# Substitutions in a nanobody against a Helicobacter cinaedi HNH domain protein

The target was an HNH domain-containing protein from Helicobacter cinaedi, possibly just one domain of it. The site was a glutamate-rich helix and two neighbouring loops, which offered charges, exposed backbone and a few nonpolar side chains.

Target sequence: MEKNQDEINNEIRDAKRRYSSLKSRIKKNGGFEFKEFYEWYKEQEKSCYYCGTTEEVLKELFPKKDEDNQQNTDKTQNVKTHKIESKKPSFTGTLHIDRLNPNLGYEPNNCVFACALCNNAKSDMINAENFKKYFGEKMSEFLTALHNDKITNIH

Starting nanobody (VHH): QVQLVESGGGLVQAGGSLRLSCAASGFDFSKYVIRWYRQAPGKEREWVAAIVFGNGKTYYADSVKGRFTISRDNAKNTVYLQMNSLKPEDTAVYYCNVRLPNEDGEFYDYWGQGTQVTVSA

A model of the two together, with the target as the first chain:
Amino acid sequence: MEKNQDEINNEIRDAKRRYSSLKSRIKKNGGFEFKEFYEWYKEQEKSCYYCGTTEEVLKELFPKKDEDNQQNTDKTQNVKTHKIESKKPSFTGTLHIDRLNPNLGYEPNNCVFACALCNNAKSDMINAENFKKYFGEKMSEFLTALHNDKITNIH
Amino acid sequence: QVQLVESGGGLVQAGGSLRLSCAASGFDFSKYVIRWYRQAPGKEREWVAAIVFGNGKTYYADSVKGRFTISRDNAKNTVYLQMNSLKPEDTAVYYCNVRLPNEDGEFYDYWGQGTQVTVSA
């Protein structure tokens, strides 16, 4: 399959964006030079390694929130803290880069794409092989069911 | 103690070949990515090539792809860089590198002393 120049440019831009978000973890934990990352990236399907759910489906399930809500008026009613406004974590559909073995760096044979749900549920407590074997299919069934409900619930 | 010792550098005419070696000790060689970097006088160190543990997949900077080949011999704990079709711009000190975790799990770069490669026109 041959790619035209616009597709190649978009691919490089996407790879640079993902690499940029990973750079601090690479500095801390070791890992990819960008050219190594780009070659790895081109080999990947954009789907979760553990459950198989595609990034496209994940983005439909967990769309990016509107960033215009920085007013934080609800937090003034929770009152007594004047120091730090915390941003609550939220799931997004963007795939994370997870290490199969967390004792090794972000290297080409040690990295996979993982959805936010699998990434958070696995953490560093469950090895990647066991997580995929025992939770992957069930997570896939769950996310498929949610997606089907979302796209069929017109009324 | 982690050690990386490069050898095989020298003076060669443009178009020639050299094979660099990196002998490694003090860590489990089979578990870590080994990389070659190079540094020309007055320039920043630049990445050249990498070889991954396990499947042995290799990666190259665009400037050397097709001319350089990285390989490893796990029995000898040695990584090689076969450099063909050498150009004057390949002149540099060549370093091998490994990134290893310490007791706290933080990764540190370890470097050899380097081996000089000089390519004359």
């Amino acid at each position: 399959m041959e790619k035209n120049q616009d597709e190649i440019n978009n691919e490089i831009r996407d790879a640079k964006r993902r690499y940029s978000s990973l750079k601090s973890r690479i500095k801390k934990n070791g890992g990819f030079e960008f050219k190594e990352f780009y070659e790895w990236y081109k080999e990947q399907e954009k789907s979760c390694y553990y459950c198989g759910t595609t990034e496209e489906v994940l983005k439909e399930l967990f769309p990016k929130k509107d960033e215009d809500n920085q007013q934080n008026t609800d937090k003034t009613q929770n009152v007594k803290t004047h120091k730090i406004e915390s941003k609550k974590p939220s799931f997004t559909g963007t795939l994370h880069i997870d290490r199969l073995n967390p004792n090794l760096g972000y290297e080409p044979n040690n990295c996979v794409f993982a959805c936010a749900l699998c990434n958070n549920a696995k953490s560093d407590m469950i090895n990647a092989e066991n997580f995929k074997k025992y939770f992957g299919e069930k997570m896939s069934e769950f996310l498929t069911a949610l997606h089907n409900d979302k796209i069929t619930n017109i009324h | 103690q982690v050690q990386l010792v490069e050898s095989g550098g020298g003076l060669v005419q443009a178009g020639g070949s050299l094979r660099l070696s990196c002998a490694a000790s003090g860590f489990d060689f089979s578990k870590y990515v080994i990389r070659w970097y190079r540094q020309a006088p007055g320039k920043e160190r630049e990445w050249v090539a990498a070889i991954v543990f396990g499947n042995g997949k290799t990666y190259y900077a665009d400037s050397v792809k097709g001319r350089f080949t990285i390989s490893r011999d796990n029995a000898k704990n040695t990584v090689y860089l076969q450099m063909n079709s050498l150009k004057p711009e390949d002149t540099a000190v060549y370093y091998c590198n490994v990134r290893l975790p310490n007791e706290d799990g933080e990764f540190y770069d370890y470097w050899g002393q380097g081996t000089q490669v000089t390519v004359s026109a």

All structures and outcomes here came from computation, and none was measured experimentally. Residues are numbered sequentially along each chain, not by an antibody scheme. Each round made several substitutions in the parent, the best design up to that point.

Round 1. The substitutions were R35K, E106D and F107Y. Binder Arg35, in CDR1, had formed salt bridges with target Glu36 and Glu107 and a hydrogen bond to the Gly31 backbone. In CDR3, Glu106 had grazed target Lys28, while Phe107 lay against target Asn29, Gly30, Leu104 and Gly105. The set was predicted to be strongly harmful, and no reliable pose emerged. Lysine keeps the charge but may bridge two carboxylates less well than arginine's broad guanidinium group.

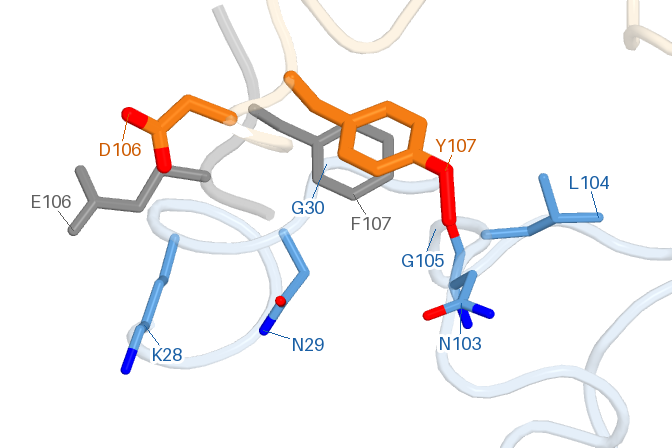
F107Y and E106D near target Lys28, Asn29 and Leu104, with old side chains gray, new ones orange and target residues blue. In every panel, a dashed line is a polar contact in that particular model; the text goes by what most predictions agree on, which may be fewer bonds.

Round 2. V33I, V52F and F107M altered all three CDRs. Binder Val33 had touched target Glu107, Val52 had touched Pro108 and Asn109, and Phe107 had covered Gly30 and Leu104. The variant was far inferior by the score and could not be placed with confidence. Enlarging both valines may have crowded the target loop.

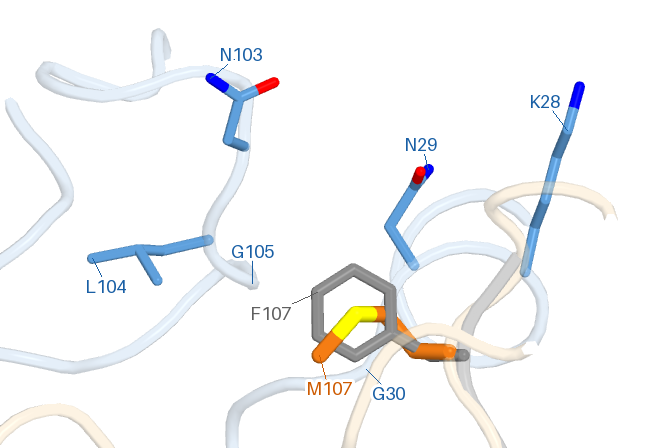
F107M near target Asn29, Gly30 and Leu104, laid onto the parent's pose.

Round 3. Next came K31F, R35Y and A50G. Binder Lys31 had brushed target Leu104, Arg35 had paired with the two glutamates, and Ala50, in CDR2, had rested on target Glu36. The predicted effect was severely deleterious, with no dependable pose. Tyrosine cannot form salt bridges, which offers one plausible explanation.

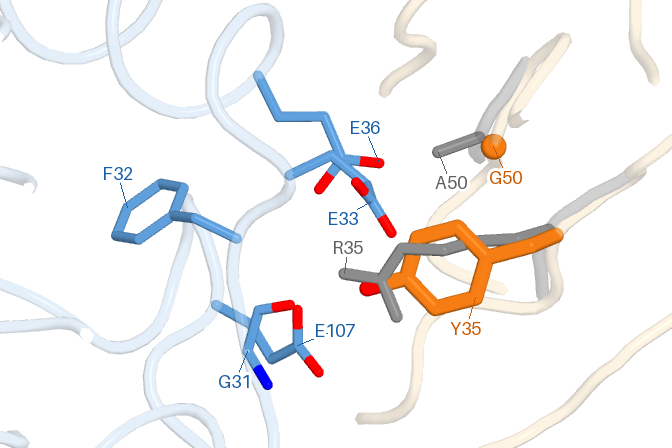
R35Y and A50G near target Glu36 and Glu107, laid onto the parent's pose.

Round 4. R99D and E106Y both fell in CDR3, where Arg99 had leaned on target Gly30 and Glu106 had just reached Lys28. Together they were predicted to be very harmful, and the binder's placement became uncertain. Turning a positive charge negative probably suited this acidic surface poorly.

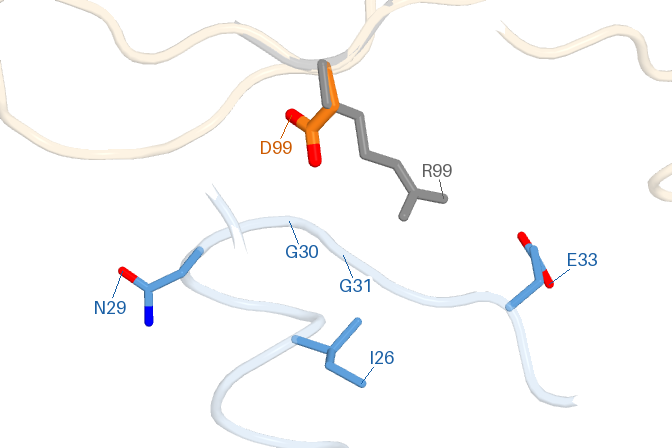
R99D near target Gly30, Gly31 and Glu33, laid onto the parent's pose.

Round 5. Y32E and Y59I replaced two tyrosines. Binder Tyr32, in CDR1, had contacted target Leu104, and Tyr59, in CDR2, had spanned target Glu36, Glu39 and Pro108. By the score, the result was far inferior. No credible pose remained, perhaps because neither replacement offered a ring's broad packing face.

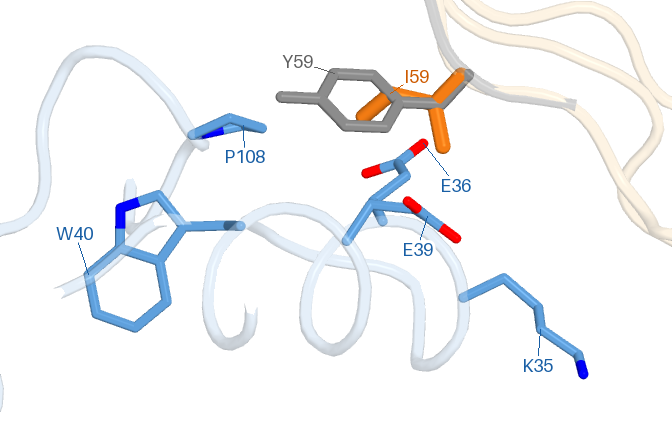
Y59I near target Glu36, Glu39 and Pro108, laid onto the parent's pose.

Round 6. F53H and F107W exchanged two rings. Binder Phe53, in CDR2, had touched target Leu104 and Asn109, hydrogen bonding to the latter through its backbone, while Phe107 lay across both target loops. The pair was predicted to be roughly neutral, and the parent stayed. His53 kept the backbone bond but lost the packing. Trp107 retained target Asn29, Leu104 and Gly105 and traded Gly30 for Lys28, so the larger ring apparently had room.

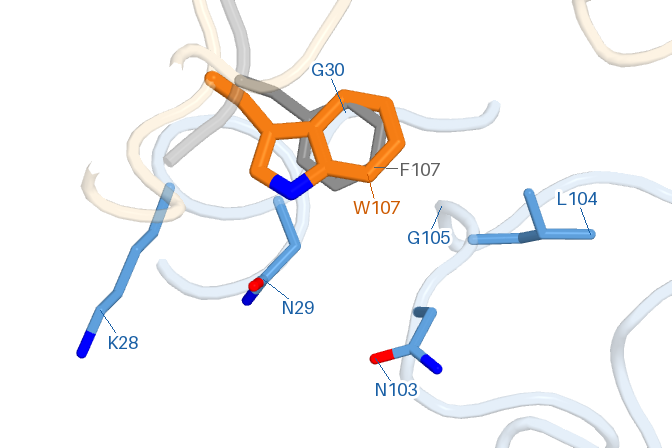
F107W near target Lys28, Asn29, Leu104 and Gly105.

Round 7. V33I was combined with F53L. Binder Val33 had sat against target Glu107, and Phe53 against Leu104 and Asn109. These modest chemical changes were predicted to be strongly deleterious, leaving no trustworthy pose. Ile33 also featured in round 2, hinting at limited space there, although it was never tested alone.

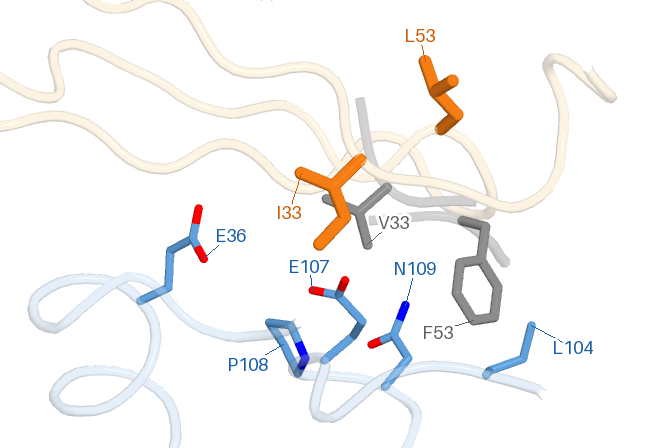
V33I and F53L near target Leu104, Glu107 and Asn109.

Round 8. V52N and Y59D changed CDR2, where Val52 had met target Pro108 and Asn109, and Tyr59 had met Glu36, Glu39 and Pro108. The variant was plainly inferior by the score, and its pose was unresolved. Both replacements were likely poorer partners for proline, and aspartate may have been repelled by the glutamates.

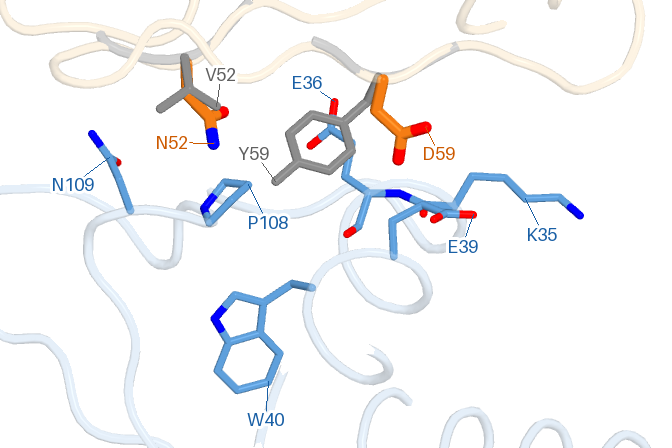
Y59D and V52N near target Glu36, Glu39 and Pro108, laid onto the parent's pose.

Round 9. This round made Y32L, R35N and A50K. Binder Tyr32 had touched target Leu104, Arg35 had bridged Glu36 and Glu107, and Ala50 had adjoined Glu36. The combination was predicted to be highly harmful and gave no convincing pose. A lysine at binder position 50 apparently could not stand in for the arginine, and may have been too large for an alanine's place.

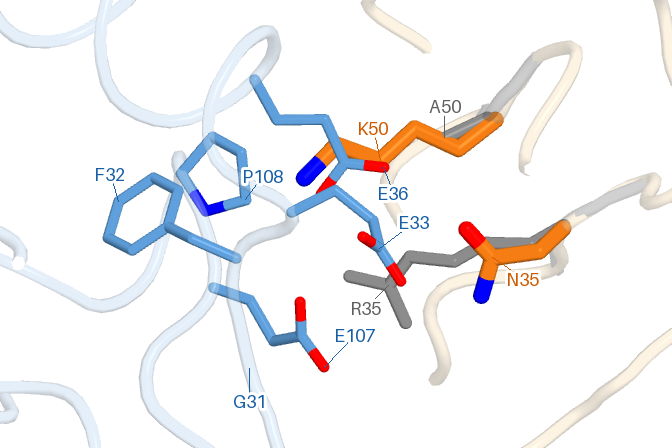
R35N and A50K near target Glu36 and Glu107, laid onto the parent's pose.

Round 10. F29P and F107N replaced two phenylalanines. Binder Phe29, in CDR1, had made no lasting target contact, whereas Phe107 had covered target Asn29, Gly30, Leu104 and Gly105. The pair was predicted to be strongly beneficial and became the parent. Asn107 hydrogen bonded to the backbone of target Asn103, while Pro29 stayed off the target. Binder Lys31 gained a backbone bond to target Asn109, and Pro101 met target Leu104. In exchange, binder Arg35 lost its bond to Gly31, Val52 left Pro108, and Phe53 left Leu104. A small amide may suit the exposed target backbone, and proline may have reshaped CDR1, but their contributions could not be separated.

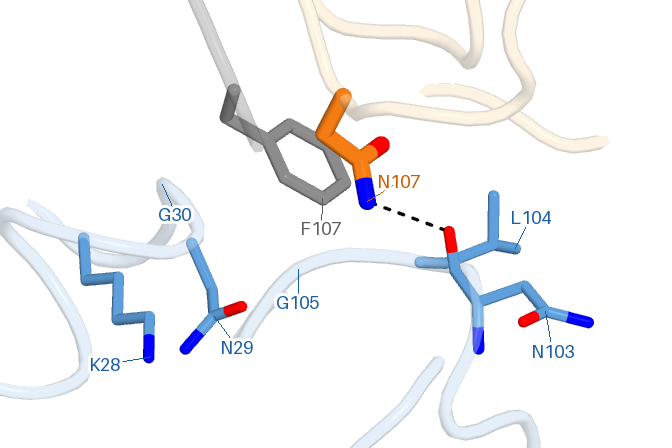
F107N near target Asn29, Asn103 and Leu104.

Round 11. V52A and N107F shortened the binder valine touching target Asn109 and replaced the asparagine bonded to target Asn103. The result was far inferior by the score, with no reliable pose. Phenylalanine cannot make that side-chain hydrogen bond, but the starting design had docked with Phe107, so the lost valine packing may also have mattered.

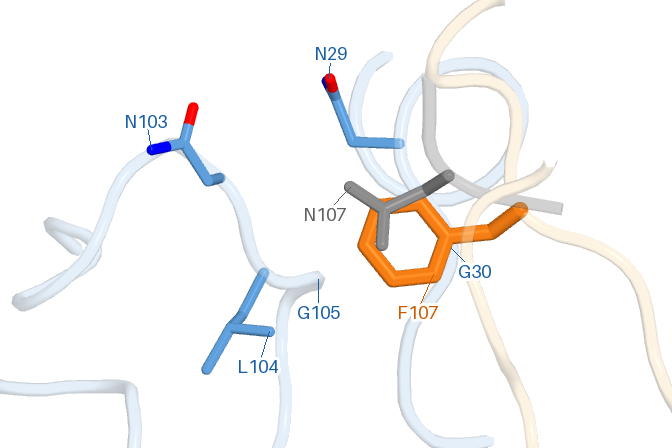
N107F near target Asn29, Asn103 and Leu104.

Round 12. The substitutions were K31Q, E103D and Y108E. Binder Lys31 had bonded through its backbone to target Asn109, while Glu103 and Tyr108, in CDR3, had no persistent target contacts. The set was predicted to be plainly helpful and was carried forward as the parent. Gln31 kept the bond, and Asp103 and Glu108 stayed clear of the target. Elsewhere, binder Trp47 gained target Glu39, Tyr59 gained Trp40, and Asp62 came near the like charge of Glu39. Binder Val33 lost its packing on target Glu107, Trp47 lost its packing on Glu33, and Tyr37 lost a hydrogen bond to Glu33. These shifts did not clearly explain the gain.

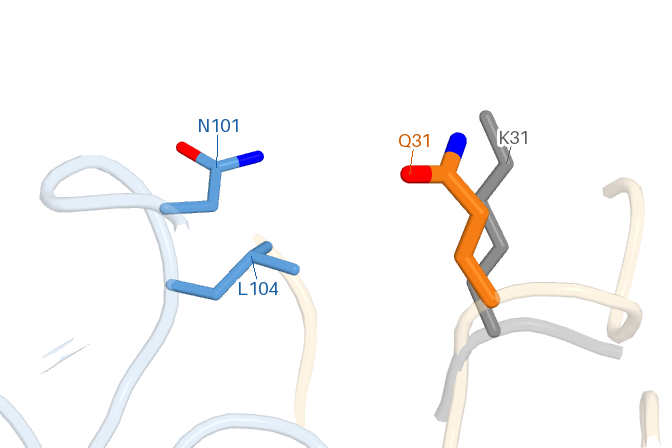
K31Q near target Asn101 and Leu104.

Round 13. R35N and K57R altered two positive residues. Binder Arg35 had paired with target Glu36 and Glu107, and Lys57, in CDR2, with target Glu43. The predicted effect was very harmful. The binder adopted a different pose, with Asn35 merely brushing target Leu104 and Arg57 taking over Glu36, Glu107 and the Gly31 backbone. This suggested that the acidic pair attracts an arginine even when the binder must move to supply one.

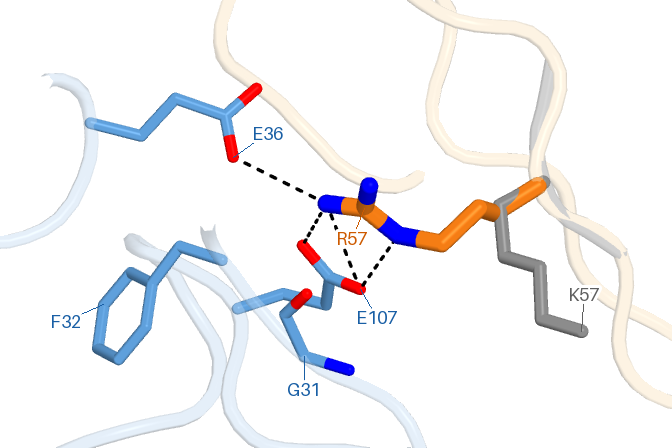
K57R near target Gly31, Glu36 and Glu107, with the parent laid onto the new pose.

Round 14. V33N and R35S both lay in CDR1. Val33 had lightly touched target Glu36, Glu107, Pro108 and Asn109, and Arg35 had held the two glutamates. The pair was predicted to be severely deleterious, and no firm pose was found. Short, neutral side chains presumably left the acidic pair without its central partner.

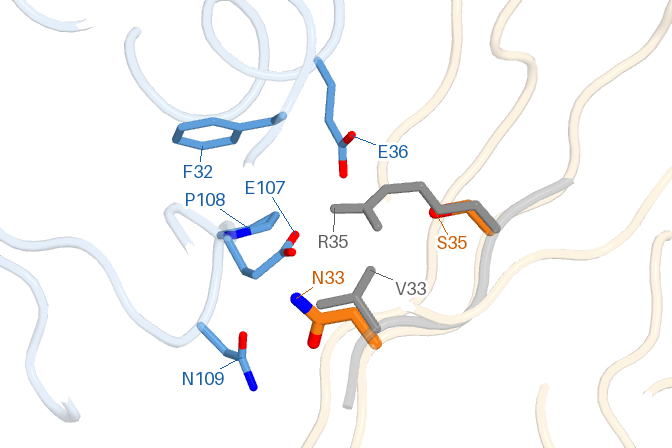
V33N and R35S near target Glu36 and Glu107, laid onto the parent's pose.

Round 15. Next came Y32W, R99G and N107K. Binder Tyr32 had grazed target Leu104, and Arg99 had lain on Gly30 and Gly31 while forming a salt bridge with Glu107. Binder Asn107 had touched Leu104 and bonded to the backbones of target Asn29 and Asn103. The variant was far inferior by the score. Trp32 settled on Leu104, but Gly99 made no steady contact, and Lys107 moved to target Asn29 and Gly30, with a backbone bond to Lys28. Binder Trp47 and Tyr59 lost target Glu39 and Trp40, while earlier contacts with target Glu33 returned. The new contacts probably could not repay the lost salt bridge and asparagine bonds.

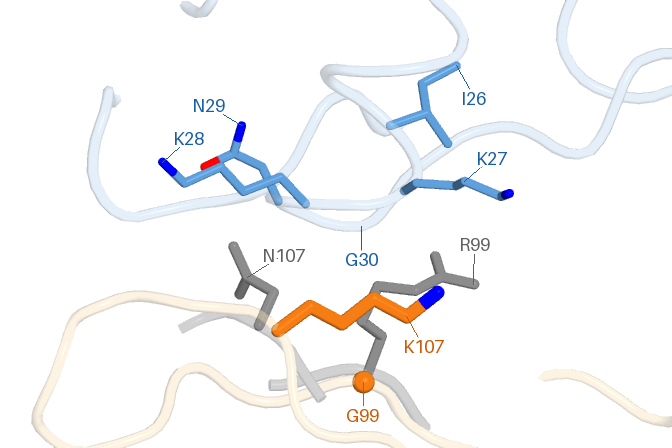
N107K and R99G near target Lys28, Asn29 and Gly30, with the parent laid onto the new pose.

Round 16. R35V and R99Y replaced the two binder arginines that shared target Glu107, one of which also held Glu36. They were predicted to be strongly harmful, leaving the pose undefined. Neither replacement was charged, so the loss of these salt bridges was the likely cause.

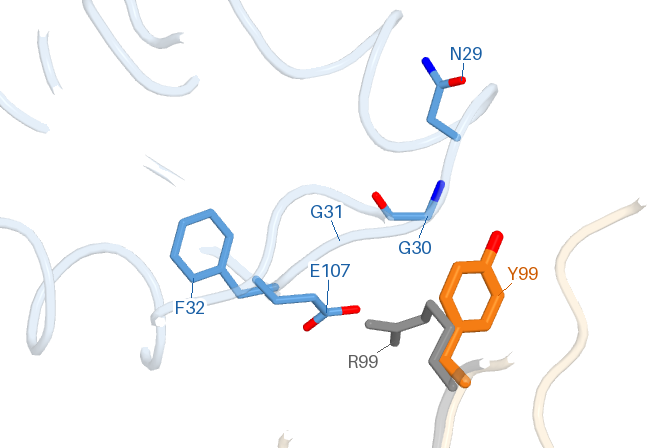
R99Y near target Gly30, Gly31 and Glu107, laid onto the parent's pose.

Round 17. This round made K57L, P101G and N107V. Binder Lys57 had paired with target Glu43, Pro101 had rested on Leu104, and Asn107 had bonded to both target loops. By the score, the variant was far inferior. The pose shifted, with Leu57 off the target, Gly101 just reaching target Asn103, and Val107 touching Asn29 and Leu104 without hydrogen bonds. Binder Trp47 and Tyr59 again lost target Glu39 and Trp40. Packing gained by binder Tyr32 and Val33 seemingly did not make up for the missing polar anchors.

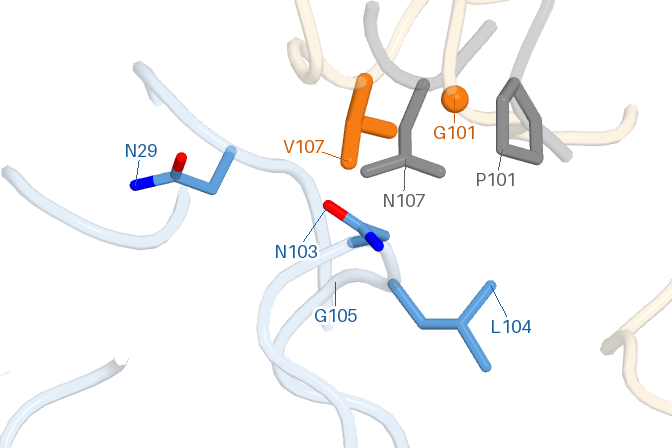
N107V and P101G near target Asn29, Asn103 and Leu104.

Round 18. F53W and N107Y introduced large rings. Binder Phe53 no longer had a steady target contact, while Asn107 bonded to target Asn29 and Asn103. The pair was predicted to be highly deleterious and yielded no dependable pose. Tyrosine probably could not reproduce the amide's bonds, although the tryptophan may also have interfered.

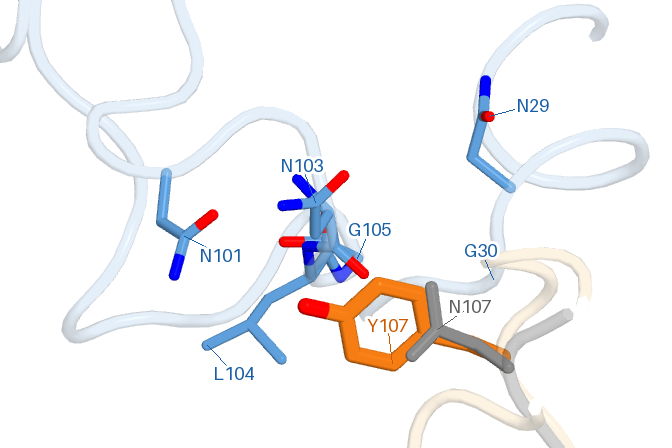
N107Y near target Asn29, Asn103 and Leu104, laid onto the parent's pose.

The best design was the one from round 12, carrying F29P, K31Q, E103D, F107N and Y108E. It was far superior to the start by the score, and its interface was predicted with confidence.

Final nanobody: QVQLVESGGGLVQAGGSLRLSCAASGFDPSQYVIRWYRQAPGKEREWVAAIVFGNGKTYYADSVKGRFTISRDNAKNTVYLQMNSLKPEDTAVYYCNVRLPNDDGENEDYWGQGTQVTVSA

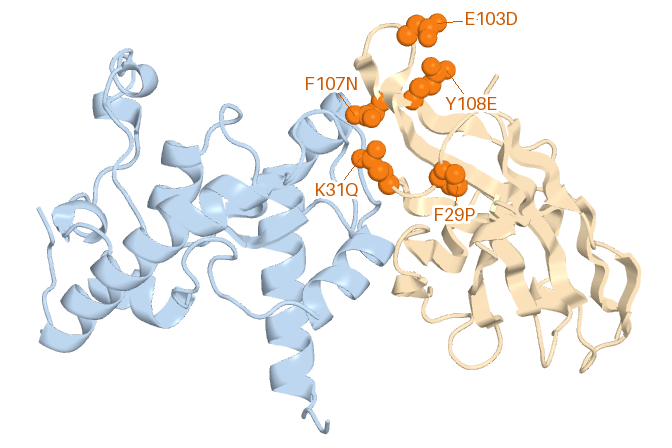
The final complex, with the target pale blue, the binder pale orange and side chains that differ from the start as orange spheres.

For this target, the predictions favored positive side chains facing the glutamates. Binder Arg35 paired with target Glu36 and Glu107, Arg99 with Glu107, Lys57 with Glu43, and framework Lys65 with Glu39. They also favored packing by binder Trp47 and Tyr59 along the target helix, a compact Val52 at target Asn109, and Pro101 on target Leu104. Polar contacts secured the target loops, with binder Asn107 bonding to the Asn29 and Asn103 backbones and the backbone of binder Gln31 bonding to Asn109. Asn107 arrived together with Pro29, so the two are best kept as a pair.

The predictions disfavored replacing binder Arg35, even with lysine, removing the positive charge at 99, losing the ring at 59, resizing Val52, or exchanging Asn107 for a nonpolar, aromatic or long charged side chain. Because every round combined substitutions, these preferences remained inferences about individual positions.